Substitutions in a minibinder against a Bacillota asparaginase

The target was an asparaginase from Bacillota.

Target sequence: MKKILLLATGGTIASVEGNEGLVPGLSAEELLNYFSKSSRNLEIDCKILMNIDSTNMQPEHWKEIANAVFNHYDDYDGFVITHGTDTLAYTSSALSYMLQGLRKPVILTGSQVPISFKKTDAKKNVADALRFACEDVGGVFIVFDSRVIIGTRAVKM

Starting binder sequence: MSDKELFQAVALHLVESEGPLSEELKEEFKAIVSEAADRFGSLQALKAVHWALRTVSGSPEFPFPEPPPPDDPEMQRVIEQLEDVFRRR

This is the structural model for those sequences.
Amino acid sequence: MKKILLLATGGTIASVEGNEGLVPGLSAEELLNYFSKSSRNLEIDCKILMNIDSTNMQPEHWKEIANAVFNHYDDYDGFVITHGTDTLAYTSSALSYMLQGLRKPVILTGSQVPISFKKTDAKKNVADALRFACEDVGGVFIVFDSRVIIGTRAVKM
Amino acid sequence: MSDKELFQAVALHLVESEGPLSEELKEEFKAIVSEAADRFGSLQALKAVHWALRTVSGSPEFPFPEPPPPDDPEMQRVIEQLEDVFRRR
């Protein structure tokens, strides 16, 4: 049975509808409940690492994400990071630089619509990311909208 | 490593995915990116790098909608400087 760590960093995926628009809202337990079917044959732990708008990502946040993967590396078979789409590619590039020599997948994904909405893209994106995080591949990848992309074109395999 | 040094290393790592820059071009790139980051912040400088790479290398494959290109004239000048560097690679 594979063991996957899901690290949440913010973005639309975990937002909920408040009185005046979308606000941050879901706990780790609430996020996990949305993936119960995806977890039938795998163990998923979830941690809210930070909760920021991806347009506010800075190098210090990249360091926090990389350190979380590094510190938990031996305890998990793969990693999924939920992240806002506006700067997801830049975070993917930073992680590819900082986490060299990976033998396990580190998968970034996100959504355009909150997971709590009925017409959300989040459930499929995270389910696909969790499935790919079970593969025996090393590196940083983006999984989004049924596509798998090497986290940057700068990462040489 | 300072935050500025990390940012520059990440930006260079992204650019060299399509081939190394000569040492001379690498120094030009670092100078342009450092000035852009000082004036507009690291994320705006990375956006400029992204758009310059897209312009020179064609349409990079991204699976999600991209933000619009910067329309600030100062940012457009940064993008053009970066395009020149990448074209001379």

The structures were all computed rather than measured, so take every effect on binding as a prediction.

We began with H13->R + E16->N + E61->N. The binder's H13 lay against the target's S96 and Y97, E16 had no steady partner, and E61 formed a salt bridge with the target's R147. Here's my read: probably a large loss in affinity. No reliable pose emerged. Losing the salt bridge or the histidine's fit may have mattered, and the starting design remained our template.

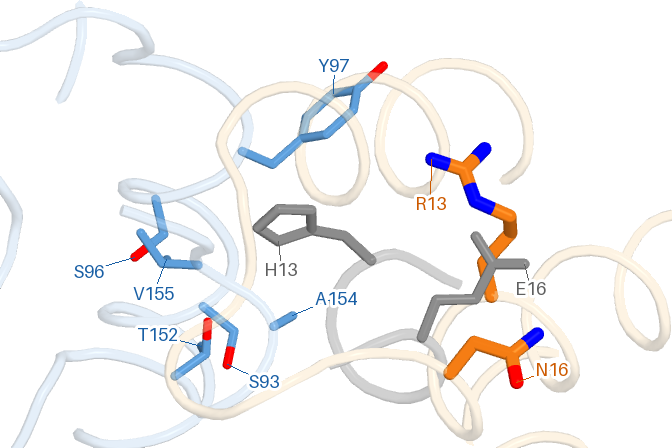
H13->R + E16->N on the template's pose near target S96 and Y97, with old side chains gray, new ones orange and target residues blue. Here and below, any dashes link polar atoms that lie close in one sampled model; a bond that most other predictions lack is treated as absent in the text.

Next came H13->Y + E16->F + S17->A, again changing the histidine and its unengaged neighbor, along with a serine that grazed the target's R153. With these in place, the binder was predicted to underperform the template badly. Its placement was uncertain, so contacts could not explain the loss.

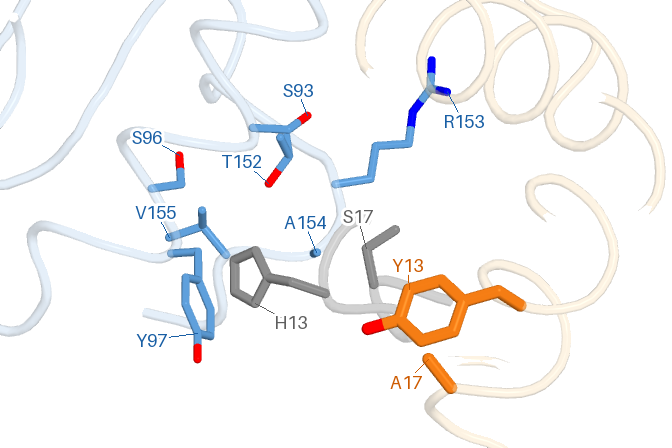
H13->Y + S17->A on the template's pose near target S96, Y97 and R153.

In V10->L + F64->S, the valine had nestled among the target's W62, S93, A94 and Y97, and the phenylalanine against its T85, L88 and F144. Carrying both substitutions, the binder formed a weaker predicted interaction than the template. There was no dependable pose, though leucine could have crowded the first site, and serine would offer the second little hydrophobic surface.

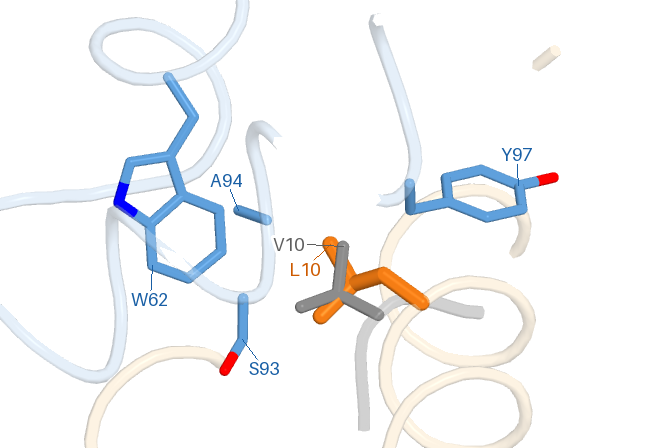
V10->L beside target W62, S93, A94 and Y97.

Then we had D3->Y alone. The aspartate touched the target's P59 and paired with K63, but also sat near the like-charged E60. My read was a probable loss in affinity. The model found no convincing pose; perhaps a bulky ring was a poor replacement for a short polar partner to the lysine.

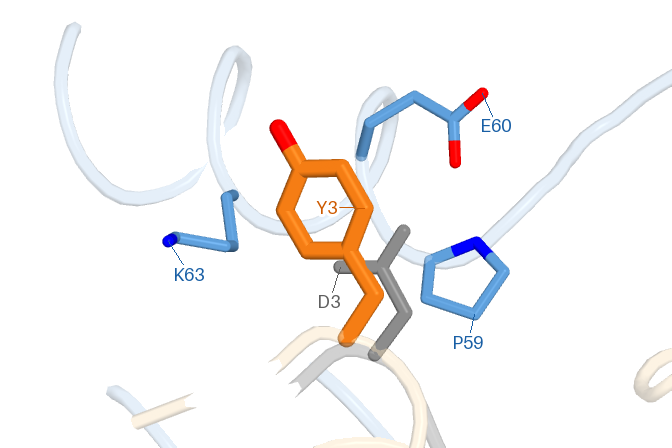
D3->Y beside target P59, E60 and K63.

D3->N + L14->M changed that same aspartate and a leucine resting on the target's T152. This binder outperformed the template in the prediction. N3 kept the P59 contact and hydrogen-bonded to both E60 and K63 on the target, while M14 only brushed S93 and T152. A neutral amide plausibly removed repulsion while keeping polar contacts, though the methionine may have contributed. This became the template.

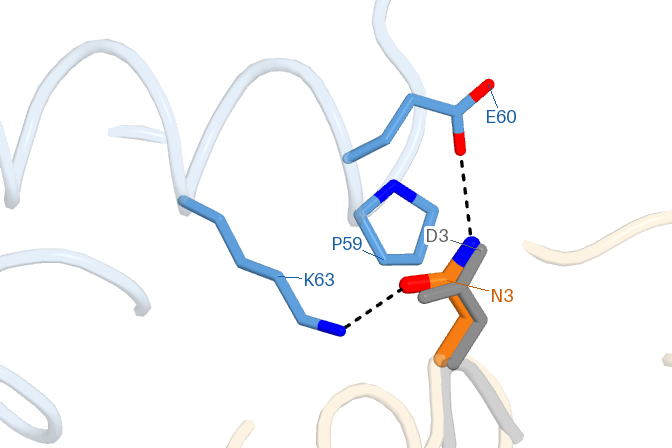
D3->N beside target P59, E60 and K63.

L43->Q replaced a leucine in the binder's third helix that lay against the target's T55, M57 and T87. The modeled interaction was stronger than the template's. Glutamine still touched T87 and added a hydrogen bond to the backbone of M57, while the binder's M14 and H50 gained contacts with the target's Y90. That backbone probably favored a polar partner that leucine could not supply. We carried Q43 forward.

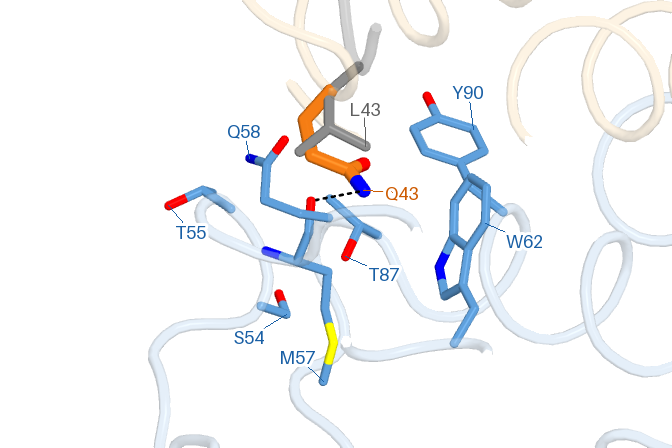
L43->Q beside target T55, M57 and T87.

The next candidate was L6->I + S17->K + K47->R. L6 spanned the target's P59, W62, K63, Y97 and M98, whereas S17 and K47 just skimmed its T152 and Y90. I read this as a likely drop in affinity. Isoleucine retained only P59 and K63, and the other new residues stayed marginal. Branching close to the backbone may have cost the reach that leucine provided.

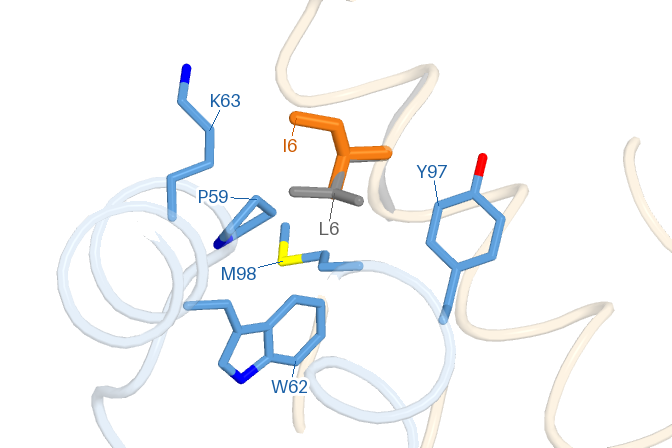
L6->I beside target P59, W62, K63, Y97 and M98.

A9->G + M14->K changed an alanine against the target's Y97 and a methionine against its Y90 and S93. With this pair, the binder was expected to fall far short of the template. No trustworthy pose resulted. Glycine tends to loosen helices, and burying lysine's charge is costly, so either could have been responsible.

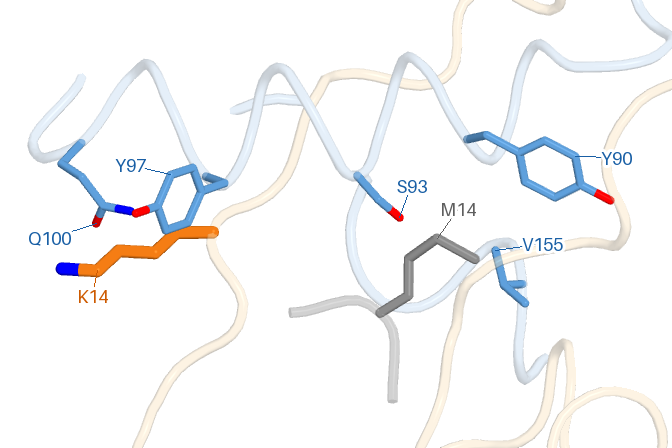
M14->K on the template's pose near target Y90 and S93.

We moved to L53->Y + F62->L + E66->V. L53 and E66 had no steady target contacts, and F62 only grazed the target's R147. Carrying all three, the binder made a stronger predicted interaction than the template. Y53 settled against the target's V155 and K156, L62 lightly touched A89, I149 and A154, and V66 brushed T85, D86 and Y90. The binder's P67 also gained contact with D86. A broader interface was a plausible reason, although no single substitution could take the credit. This became the template.

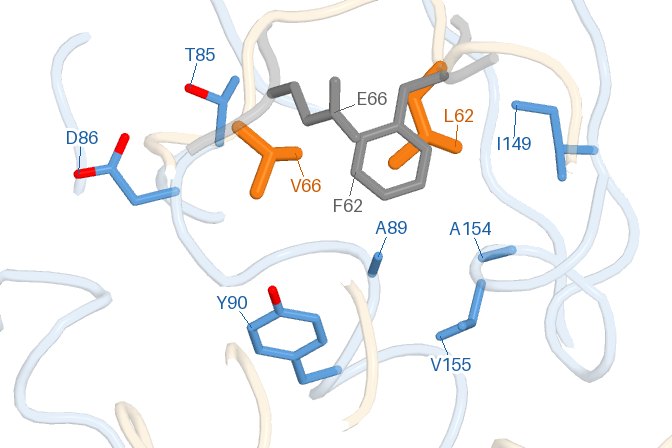
F62->L + E66->V near target T85, D86, A89, Y90, I149 and A154.

In V10->I + H13->W + L62->F, the valine had touched the target's W62 and A94, the histidine its S96, Y97 and T152, and the leucine, faintly, A89, I149 and A154. My read here was a probable loss in affinity. I10 added the target's Y97, W13 hydrogen-bonded to the backbone of S93, and F62 rested on A89. But the binder's L6 lost the target's P59 and W62, and its F64 lost I142. The extra bulk may have displaced neighboring contacts.

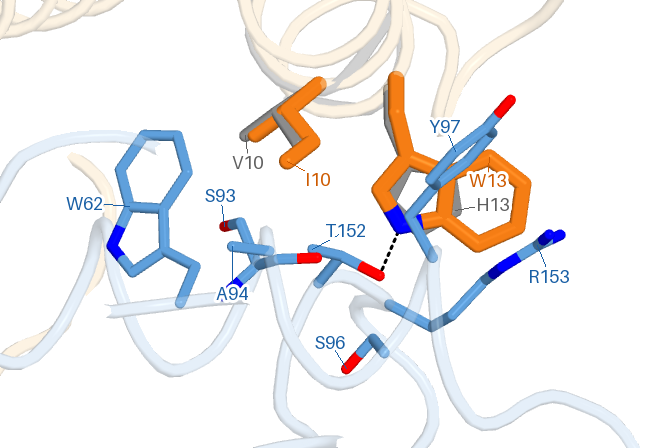
H13->W + V10->I near target W62, S93, A94, S96 and Y97.

L46->Y replaced a leucine lodged against the target's W62 and Y90. With tyrosine there, the binder greatly underperformed the template in the model. Only the Y90 contact survived at that position, and the binder's L6, H13 and M14 each lost a contact too. I inferred that the ring was too large and disturbed the seating of the first helix.

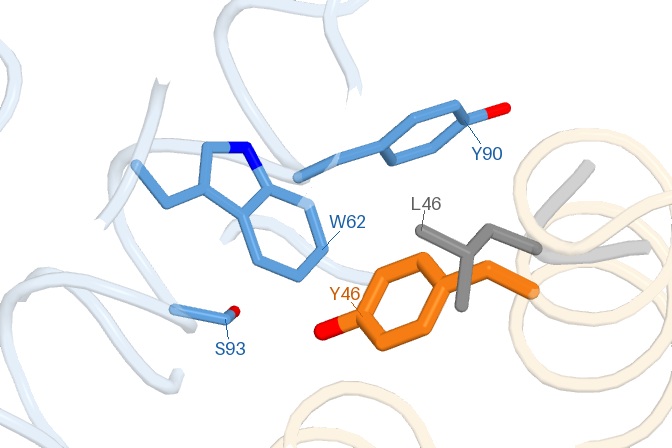
L46->Y beside target W62, Y90 and S93.

Next was E18->F + Q43->L + P63->T. E18 formed a salt bridge with the target's K156, Q43 bonded to its M57 backbone, and P63 lay against its F144, R147 and I149. The computed interaction was much weaker than the template's. Both polar links vanished: F18 touched the target's R153, L43 returned to nonpolar packing, and T63 shifted to I149, A154 and K156. Undoing the earlier glutamine gain probably accounted for part of the loss.

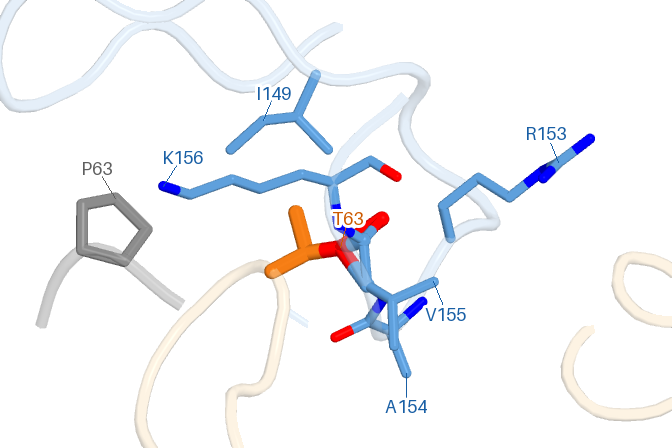
P63->T near target I149, A154 and K156, with the old binder laid onto the new pose.

S17->I changed a loop serine that only skimmed the target's T152, R153 and K156. My read: probably no real difference in affinity. Isoleucine packed against T152 and R153, but the binder's H13 lost the target's S96, perhaps offsetting the gain. We kept the template.

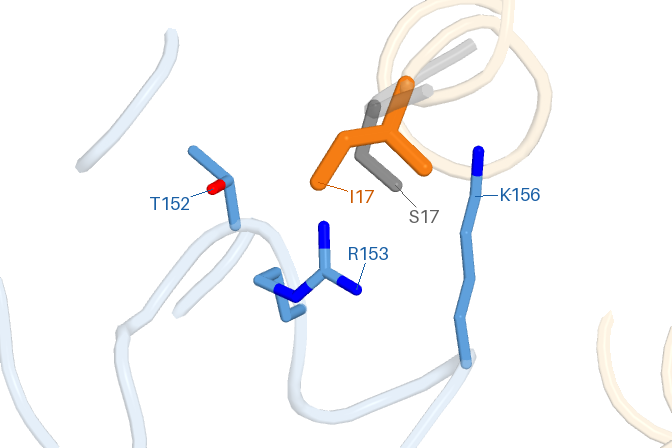
S17->I beside target T152, R153 and K156.

E18->D + P67->D altered the glutamate paired with the target's K156 and a proline against its D86. With both in place, the binder was predicted to match the template. D18 preserved the salt bridge. D67 made a backbone hydrogen bond to D86 but brought like charges together, while the binder's K47 gained a salt bridge to D86. These effects may have balanced, and the template stayed.

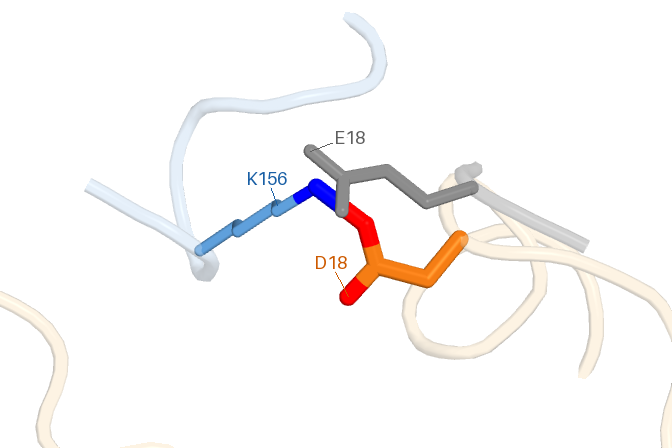
E18->D beside target K156.

P65->N replaced a loop proline resting on the target's Q112. The modeled interaction was about as strong as the template's. N65 made a backbone hydrogen bond to Q112, and the binder's E61 made one to the target's R147, but F64 lost the target's I142. This looked like an even trade, and we did not adopt it.

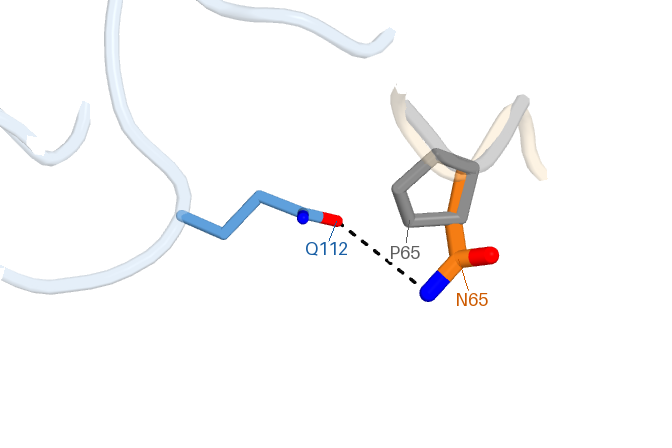
P65->N beside target Q112.

N3->R + K47->M changed the asparagine bonded to the target's E60 and K63 and a lysine grazing its Y90. I read this as probably no real change in affinity. R3 formed a salt bridge with E60 and a hydrogen bond with the target's Q58, and M47 packed against Y90. However, the binder's links to K63 from positions 1 and 3 disappeared, and L6 lost W62, possibly cancelling those gains. The template stood.

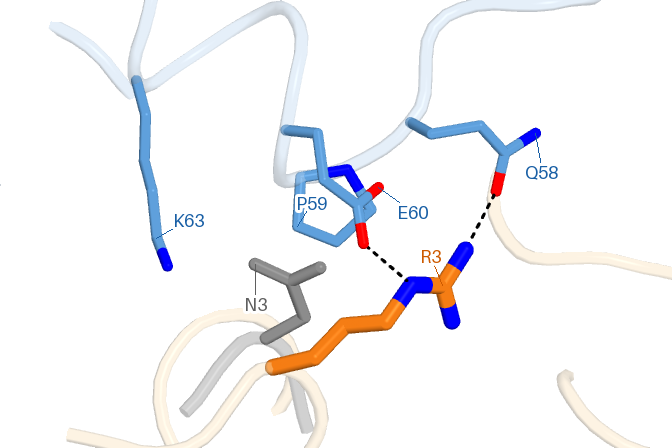
N3->R beside target Q58, P59, E60 and K63.

The best design overall therefore carried D3->N + L14->M + L43->Q + L53->Y + F62->L + E66->V. It was predicted to bind far better than the start, with a confidently modeled interface.

Final binder sequence: MSNKELFQAVALHMVESEGPLSEELKEEFKAIVSEAADRFGSQQALKAVHWAYRTVSGSPELPFPVPPPPDDPEMQRVIEQLEDVFRRR

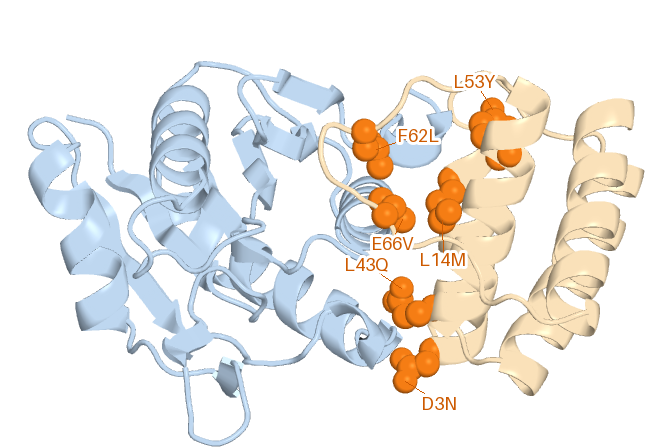
The final complex, with the target pale blue, the binder pale orange and the side chains that differ from the start as orange spheres.

So what did this target want? The predictions favored modestly sized nonpolar side chains at binder positions 6, 10, 14 and 46, covering the target's W62, Y90, A94 and Y97, with H13 alongside. They favored a neutral amide at 3, between the target's E60 and K63, and glutamine at 43 for its M57 backbone. Either acidic residue at 18 could pair with the target's K156. The best model also placed the binder's Y53 against the target's V155 and K156, and its P63 and F64 around the target's F144.

The clearest things to avoid, judged on single substitutions, were tyrosine at binder positions 3 and 46 and leucine at 43. Enlarging 10 or 13, branching 6 nearer the backbone, charging 14 and shrinking 64 were suspect, but only tested in combinations. Positions 17, 47, 65 and 67 tolerated some changes without a predicted gain. New contacts, in these models, often came at the expense of those the binder already had.